Substitutions in a nanobody designed against YhbY

A protein surface that mixes greasy side chains with charged ones poses an awkward chemical problem: a binder has to cover the hydrocarbon without stranding polar groups away from water. The site on YhbY, a bacterial RNA-binding protein involved in ribosome assembly, was of this kind, with helices, nearby loops and the N-terminus all contributing. All structures and binding outcomes described here were computed, and none was measured.

Target sequence: MKLNPSSLSSKQVKHLRALAHSIKPLLLVGKNGLTETFIQQTQKTLEDHELVKVKIIPTSSEVIKDVAEVLEKSVPCHIAQKIGKTIVIYNQREKDPVIVLPK

Starting nanobody sequence: EVQLQESGGGLVQAGGSLRLSCAASGSKLLIYAAGWYRQAPGKQREVVAVISFVGKTEYVDSVKGRFTISRDNAKNTVYLQMNSLKPEDTAVYYCNVFLVRGGLYDEWGKGTLVTVSS

Computed backbone of the complex, before any changes:
């Protein structure tokens, strides 16, 4: 059982990745890792922006696979991309959604 | 090392209620997600309910409206309130927590037996 009740289709993921190409990271995973405050900040940032880029900075010992899994389960959120030190995450807002996903 | 202490199981008549608790102990503990699972005799373990760090919940259809999962982050404790119990709810109930201790892993409780008599 997943906390995100619907999965994204391949077409939807591709759309999100295209949109994410030009956005700046709004969340940084640093030396302190995945704290309570960071998880709460992630939730709020997704409510504000729907599509968010997370960067693991060089001073962090966190592994991208682990960061993605923690965020997916704890916020929760969709993982649209993992590449290098960057994770693209997504949640559609219930009120006034900005991003229209393809069918 | 993380230790999970489950409690609250027992024998109850159909229509009754039980509240399960799962207290996690250990240093520097942050539970990113948790759940309750159950295993009836001769059956596979199945998910009952899950809860995220921020409190978002999901339930298996057969318990919706009857069971409520909750958590107290300050106490590192996860709860399952079970109302309107039915004989088919009879099972060993297991707490599961998702956390970091030298890497990502799920930690499981030893289980607590719930028996619902007709």
């Amino acid at each position: 059982m997943k906390l995100n009740p619907s999965s994204l289709s391949s077409k939807q993921v591709k759309h999100l990745r295209a949109l994410a190409h030009s956005i700046k990271p709004l969340l940084l995973v640093g030396k302190n890792g995945l704290t309570e405050t960071f998880i709460q900040q992630t939730q709020k940032t997704l409510e504000d922006h729907e599509l968010v880029k997370v960067k693991i900075i060089p001073t962090s010992s966190e592994v991208i696979k682990d960061v993605a899994e923690v965020l997916e389960k704890s916020v929760p959120c969709h993982i649209a991309q993992k590449i290098g030190k960057t994770i693209v995450i997504y949640n559609q807002r219930e009120k006034d959604p900005v991003i229209v996903l393809p069918k | 090392e993380v230790q999970l202490q489950e409690s609250g199981g027992g024998l109850v008549q159909a229509g009754g209620s039980l509240r399960l608790s799962c207290a996690a102990s250990g240093s520097k503990l942050l539970i990113y997600a948790a759940g309750w699972y159950r295993q009836a005799p001769g059956k596979q373990r199945e998910v009952v309910a899950v809860i995220s760090f921020v409190g978002k919940t999901e339930y298996v259809d057969s318990v919706k409206g009857r069971f409520t999962i909750s958590r107290d982050n300050a106490k590192n404790t996860v709860y399952l309130q079970m109302n309107s119990l039915k004989p088919e709810d009879t099972a060993v109930y297991y707490c599961n927590v998702f956390l970091v201790r030298g890497g990502l892993y799920d930690e499981w409780g030893k289980g607590t037996l719930v028996t619902v008599s007709s």

Residues were numbered sequentially along each chain, not by an antibody scheme. In the starting model, the binder's CDR1 lay against target Leu34, Thr35, Glu36, Ile39, Val70, Lys73 and Ser74. CDR2 reached from the target's N-terminus to its Ser74–Pro76 stretch, and CDR3 rested on the helix bearing target Asp66 and Glu69. A script chose the substitutions, all in the binder. Each mutant was built from and compared with the current lead, initially the starting design.

The first mutant changed tyrosine 59 to glutamine and leucine 104 to isoleucine, and it underperformed in silico. Binder position 59, in CDR2, only grazed target Met1 with either side chain. In CDR3, Leu104 had touched target Asp66 and Glu69, whereas Ile104 kept only Asp66. Branching nearer the backbone may have shortened its reach, although the two substitutions were not separated.

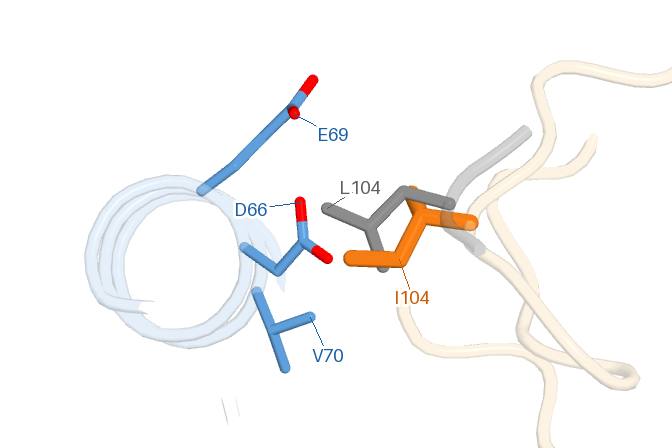
Leucine 104 to isoleucine beside target Asp66, Glu69 and Val70, with the old side chain gray, the new one orange and target residues blue. Only one of the repeated predictions is pictured each time, with dashes for its possible hydrogen bonds; the text goes by what most predictions agree on, which may be fewer bonds.

Changing leucine 30 to isoleucine, alanine 33 to valine and leucine 104 to phenylalanine was expected to reduce affinity sharply. The mutant could not be placed reliably on the target, so its contacts were unknown. In the lead, binder Leu30 had rested on target Thr35 and Glu36, and Ala33 on target Lys73. Crowding by the new β-branched side chains in CDR1 was one possible cause.

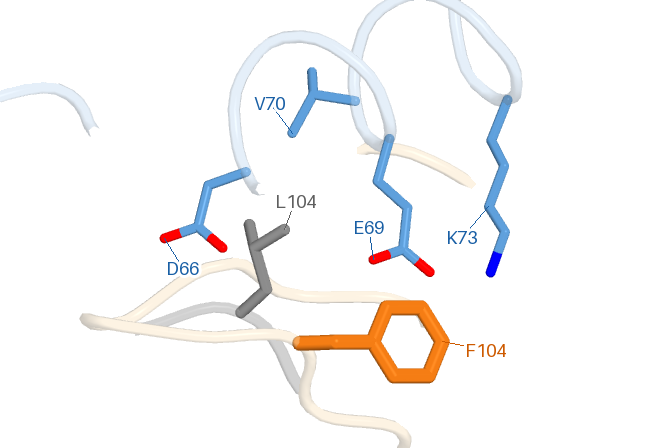
Leucine 104 to phenylalanine near target Asp66, Glu69, Val70 and Lys73.

With tyrosine 32 to histidine and serine 52 to glycine, the modelled interaction became much weaker, and no trustworthy pose emerged. Binder Tyr32 had hydrogen-bonded to the backbone of target Leu34 while lying against Leu34, Ile39, Val70 and Ser74; binder Ser52 had touched target Ser74. Histidine offered a shorter, more polar ring, and glycine could have loosened CDR2.

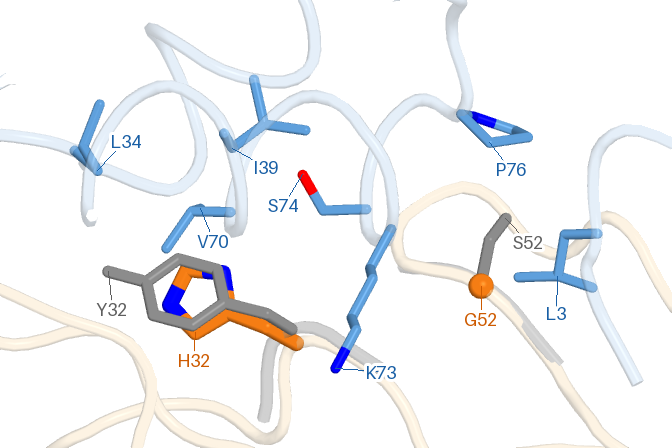
Tyrosine 32 to histidine and serine 52 to glycine, overlaid on the earlier design's pose near target Leu34, Ile39, Val70 and Ser74.

A mutant combining leucine 30 to glycine, serine 52 to leucine and valine 54 to leucine fell far behind in silico. Its binding geometry was unresolved. Glycine removed the side chain that had covered target Thr35 and Glu36, while the leucines added bulk where the binder had met target Ser74, Gln43 and Val75. Either lost packing or crowding could have been responsible.

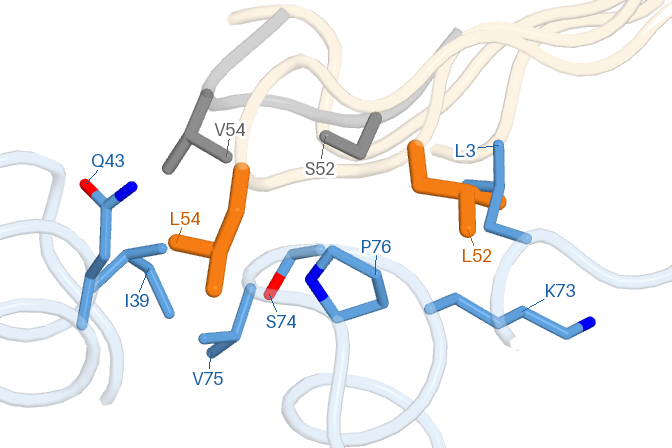
Valine 54 to leucine and serine 52 to leucine, overlaid on the earlier design's pose near target Gln43, Ser74 and Val75.

Serine 52 to alanine, alone, left predicted affinity essentially unchanged. Binder Ala52 still touched target Ser74 and also reached Pro76, suggesting that the serine hydroxyl had contributed little. The starting design remained the lead.

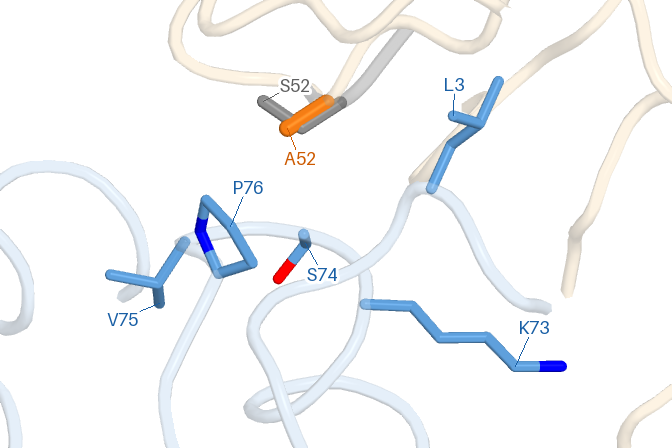
Serine 52 to alanine beside target Ser74, Val75 and Pro76.

When serine 52 to alanine was paired with phenylalanine 53 to leucine, the modelled interaction became stronger, and this mutant became the current lead. Binder Ala52 lay on target Ser74. Leu53 retained the phenylalanine's contacts with target Glu36, Ile39 and Ser74, including a main-chain hydrogen bond to Ser74, and binder framework residue Asn73 gained a hydrogen bond to target Glu36. Since alanine alone had been neutral, the gain pointed to leucine, at least in this pairing. Its smaller side chain may have let the binder settle more snugly.

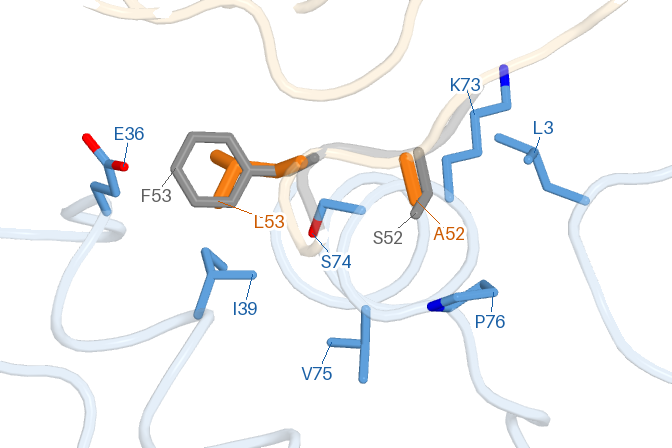
Phenylalanine 53 to leucine and serine 52 to alanine near target Glu36, Ile39 and Ser74.

Leucine 30 to isoleucine, tyrosine 32 to leucine and leucine 104 to phenylalanine together underperformed the new lead by a wide margin in silico. Binder Ile30 kept only target Glu36, and Leu32 only target Ser74, with the hydrogen bond to Leu34 gone. The pose shifted: Phe104 moved onto target Leu34 and Val70, binder Leu53 lost target Ser74, and binder Glu58 approached the like-charged target Glu94. Losing the tyrosine plausibly unseated the interface, but the other substitutions may have contributed.

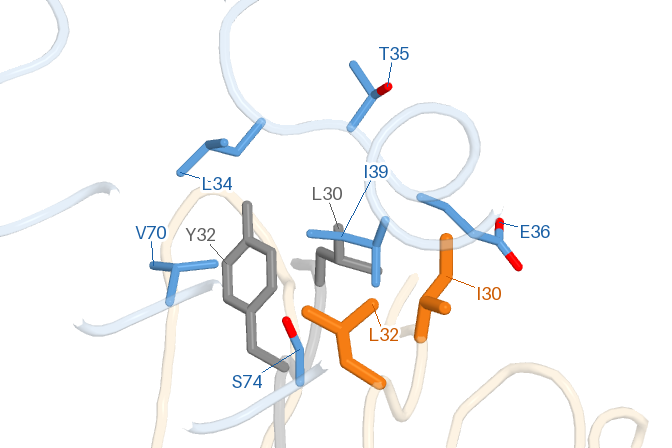
Tyrosine 32 to leucine and leucine 30 to isoleucine near target Leu34, Thr35, Glu36, Ile39 and Ser74.

Predicted affinity dropped steeply with leucine 30 to histidine, valine 54 to histidine and tyrosine 59 to isoleucine. No dependable complex was obtained. In the current lead, binder Val54 sat against target Ile39, Gln43 and Val75 and made a main-chain hydrogen bond to Ser74. A polar ring may have fitted poorly there or in place of binder Leu30; Tyr59 had been peripheral.

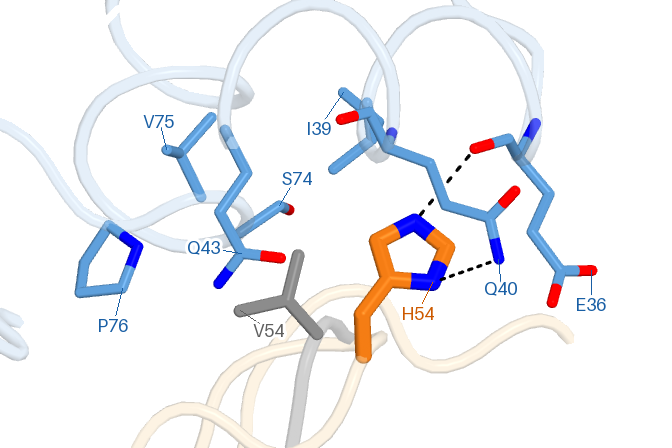
Valine 54 to histidine near target Ile39, Gln43, Ser74 and Val75.

The next mutant changed lysine 56 to aspartate and leucine 104 to valine, and its modelled interaction was far weaker. Binder Lys56 had hydrogen-bonded to the backbone of target Leu3 and touched Pro76. Aspartate, shorter and unable to donate a side-chain hydrogen bond, kept only Pro76, while Val104 held target Asp66 but lost Glu69. The contact of binder Leu30 with target Thr35 and the bond from binder Val54 to target Ser74 also disappeared.

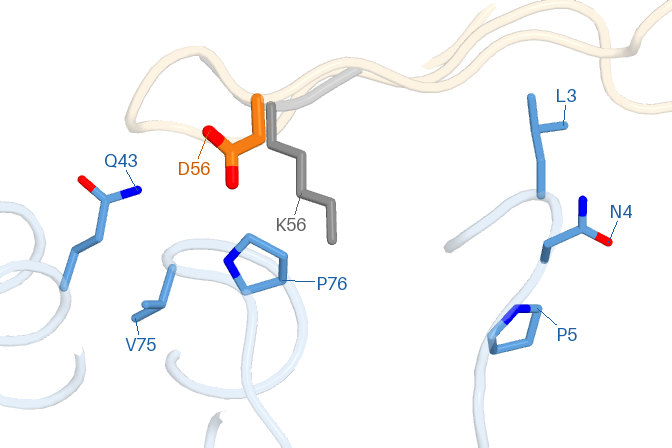
Lysine 56 to aspartate near target Leu3 and Pro76.

Tyrosine 32 to histidine, on its own, was expected to reduce affinity greatly. Binder His32 touched target Val70 and Ser74 and hydrogen-bonded to Ser74, but lost Ile39 and both the packing and the backbone bond at Leu34. Binder Leu30 again left target Thr35, and Val54 lost its main-chain bond. The new hydrogen bond apparently could not replace a ring long enough to span the hydrophobic patch.

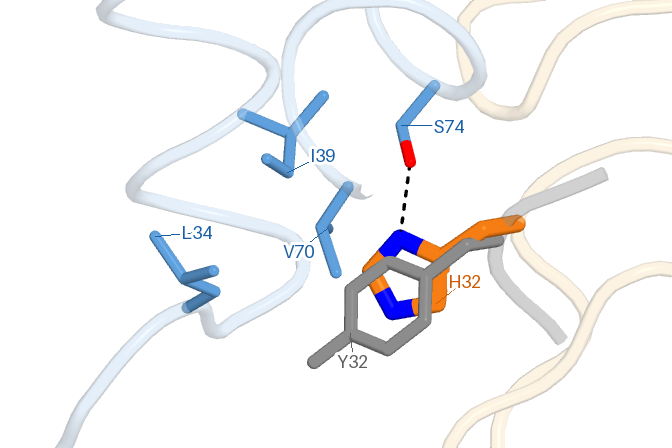
Tyrosine 32 to histidine among target Leu34, Ile39, Val70 and Ser74.

Valine 54 to arginine, lysine 56 to aspartate and leucine 104 to asparagine gave a mutant that underperformed badly in silico. Its pose was too uncertain to interpret. The substitutions put a long, charged side chain where valine had met target Ile39 and Val75, removed the lysine that bonded to target Leu3, and made binder position 104 polar. Their separate costs were unknown.

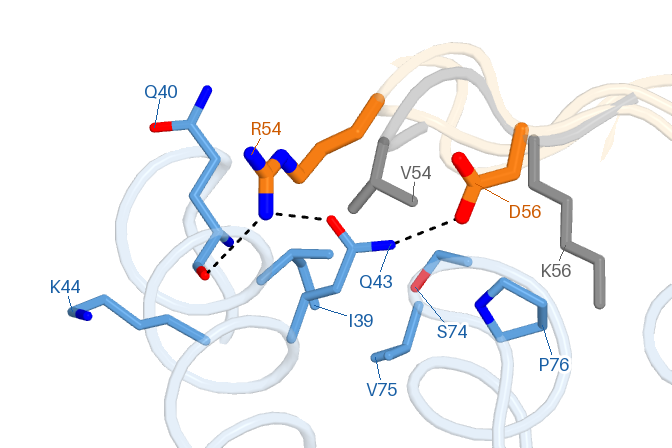
Valine 54 to arginine and lysine 56 to aspartate near target Ile39, Gln43, Val75 and Pro76.

The modelled interaction weakened greatly with tyrosine 32 to serine, alanine 33 to glycine and valine 54 to isoleucine. No convincing docked arrangement was found. Serine was probably too small to cover the target's Leu34–Ile39–Val70 patch, and glycine removed the methyl group that had touched target Lys73. The modest enlargement at binder position 54 could not be judged in that company.

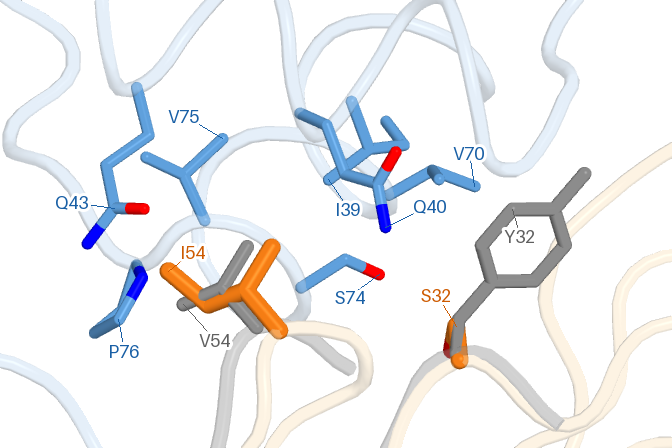
Valine 54 to isoleucine and tyrosine 32 to serine near target Ile39, Gln43, Val70 and Val75.

Leucine 104 to tyrosine, as a single substitution, was expected to enhance affinity and was carried forward. Leucine had touched target Asp66 and Glu69; tyrosine kept Asp66, covered Leu34 and Val70, and hydrogen-bonded to Glu62. A ring with a polar tip seemed well suited to a hydrophobic patch with an acidic rim. The gain came even though binder Asp106 now lay near the like-charged target Glu69.

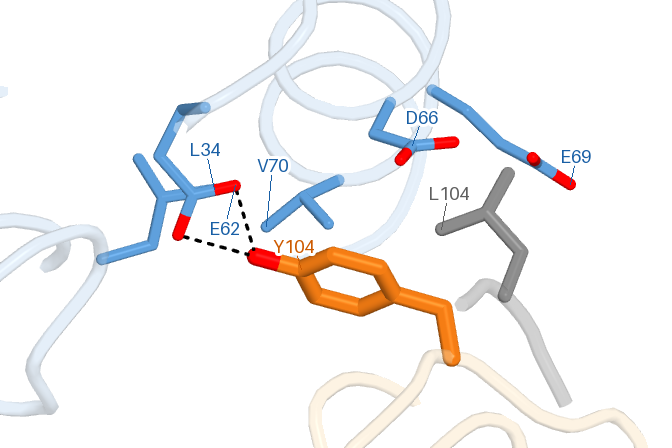
Leucine 104 to tyrosine near target Leu34, Glu62, Asp66 and Val70.

A mutant carrying valine 50 to leucine, arginine 101 to serine and tyrosine 105 to arginine outperformed in silico and took over as the current lead. Binder Val50 had touched only target Leu3 in the preceding lead, whereas Leu50 reached Met1, Lys2 and Leu3. Binder Lys56 added packing on target Leu3 and Tyr104 on target Glu62, while Ala52 left target Ser74. Neither substituted CDR3 position made lasting contact before or after. Fuller coverage of the N-terminus was a plausible explanation, but indirect CDR3 effects could not be excluded.

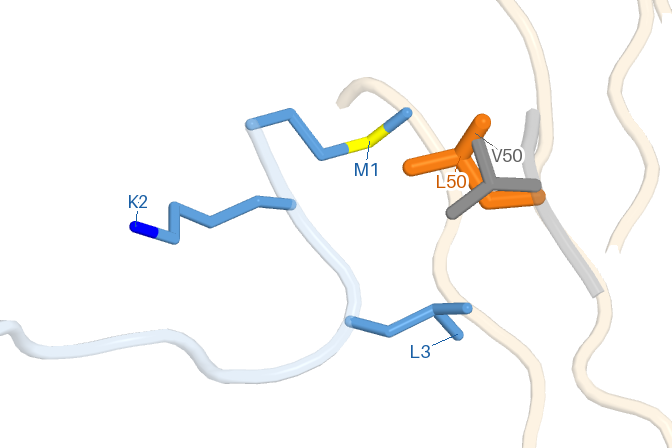
Valine 50 to leucine beside target Met1, Lys2 and Leu3.

Tyrosine 32 to phenylalanine, leucine 50 to phenylalanine and glutamate 58 to leucine together weakened the modelled interaction. Binder Phe32 retained target Leu34, Val70 and Ser74, but lost Ile39 and, lacking a hydroxyl, the backbone hydrogen bond. Phe50 lost target Lys2, Leu58 lost target Met1, and binder Lys56 let go of target Leu3. Binder Tyr37 picked up target Met1, but the added hydrophobicity did not appear to offset the losses.

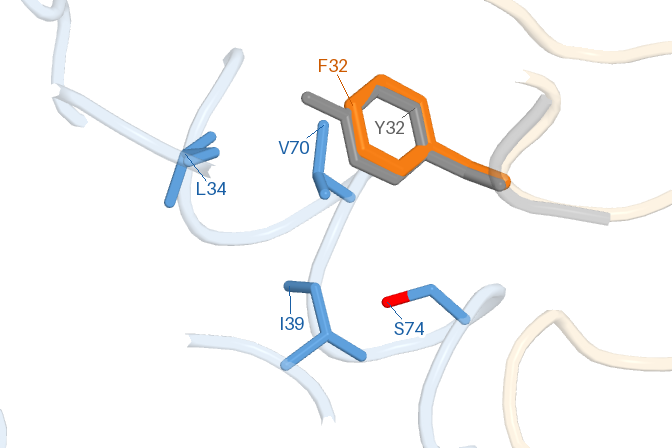
Tyrosine 32 to phenylalanine among target Leu34, Ile39, Val70 and Ser74.

Changing isoleucine 51 to lysine was expected to reduce affinity. Binder Ile51 had only brushed target Leu3, and lysine made no persistent contact, so direct contacts explained little. Elsewhere, binder Leu53 lost its main-chain bond to target Ser74, and Tyr104 lost target Leu34. Position 51 usually faces into a nanobody's fold, so the charge may have disturbed the support for CDR2.

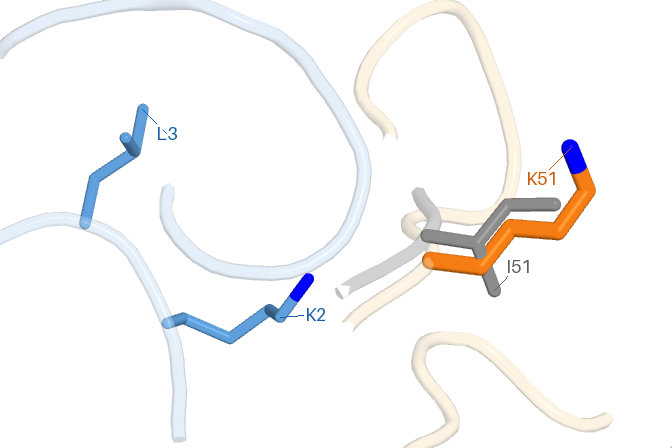
Isoleucine 51 to lysine near target Lys2 and Leu3.

With isoleucine 51 to valine, leucine 53 to valine and tyrosine 104 to leucine, the mutant trailed the lead heavily in silico. Binder Val51 made no stable contact, and Val53 kept target Glu36 and Ile39 but lost Ser74. The main-chain bonds from binder positions 53 and 54 vanished, as did the bond from Lys56 to target Leu3. Leu104 touched target Asp66 and Val70 but gave up Leu34 and Glu62, undoing an earlier favorable substitution, although the CDR2 changes may have added to the cost.

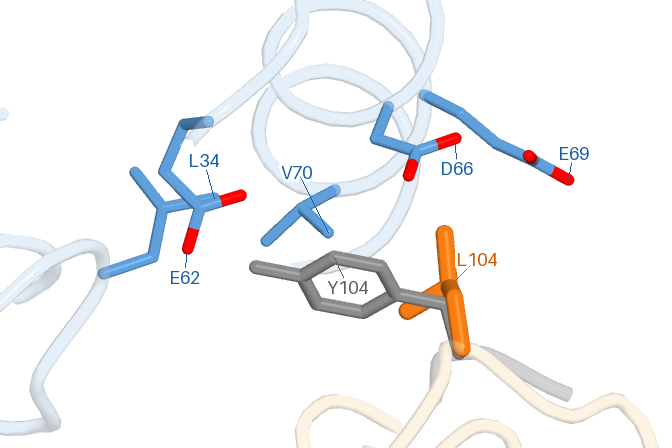
Tyrosine 104 to leucine near target Leu34, Glu62, Asp66 and Val70.

Phenylalanine 98 to arginine made the modelled interaction weaker. Binder Phe98 had lain across target Glu69, Val70 and Lys73. Arginine formed a salt bridge with Glu69 and kept Lys73, but lost Val70. Binder Tyr32 also turned toward target Glu69 and Lys73, leaving Ile39 and Leu34 along with its backbone bond. The phenylalanine may therefore have helped hold Tyr32 in place, a role that the salt bridge seemed unable to replace.

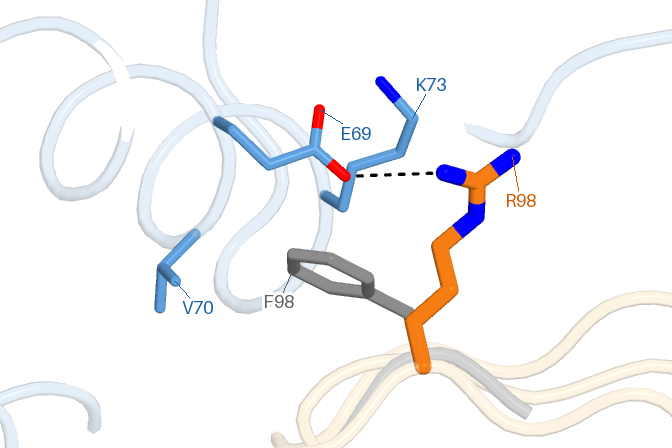
Phenylalanine 98 to arginine beside target Glu69, Val70 and Lys73.

The best design overall carried valine 50 to leucine, serine 52 to alanine, phenylalanine 53 to leucine, arginine 101 to serine, leucine 104 to tyrosine and tyrosine 105 to arginine. It far outperformed the starting nanobody in silico, and its interface was predicted with confidence.

Final nanobody sequence: EVQLQESGGGLVQAGGSLRLSCAASGSKLLIYAAGWYRQAPGKQREVVALIALVGKTEYVDSVKGRFTISRDNAKNTVYLQMNSLKPEDTAVYYCNVFLVSGGYRDEWGKGTLVTVSS

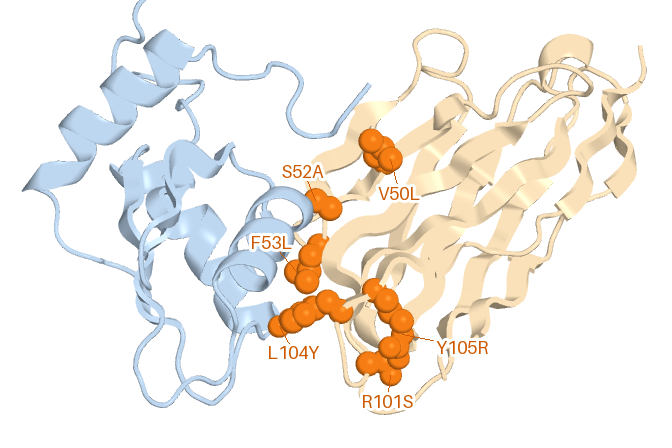
The final complex, with the target pale blue, the binder pale orange and side chains that differ from the start as orange spheres.

The predictions favored aromatic coverage of the target's Leu34–Ile39–Val70 patch, with polar tips reaching partners at its edge. In the binder, that meant Tyr32 bonding to the target Leu34 backbone, Tyr104 bonding to target Glu62, and Phe98 lying over target Val70. In CDR2 they favored a small residue at 52 and leucine at 53, with Leu53 and Val54 making main-chain bonds to target Ser74. Binder Leu50, Lys56 and Glu58 held the target's N-terminus, and Leu30 and Ala33 added CDR1 packing, although these positions and Val54 were varied only in combinations. The models argued against shortening binder Tyr32, putting a charge at 51, or trading the ring at 98 for a salt bridge, and more tentatively against bulky polar residues at 54 or aspartate at 56.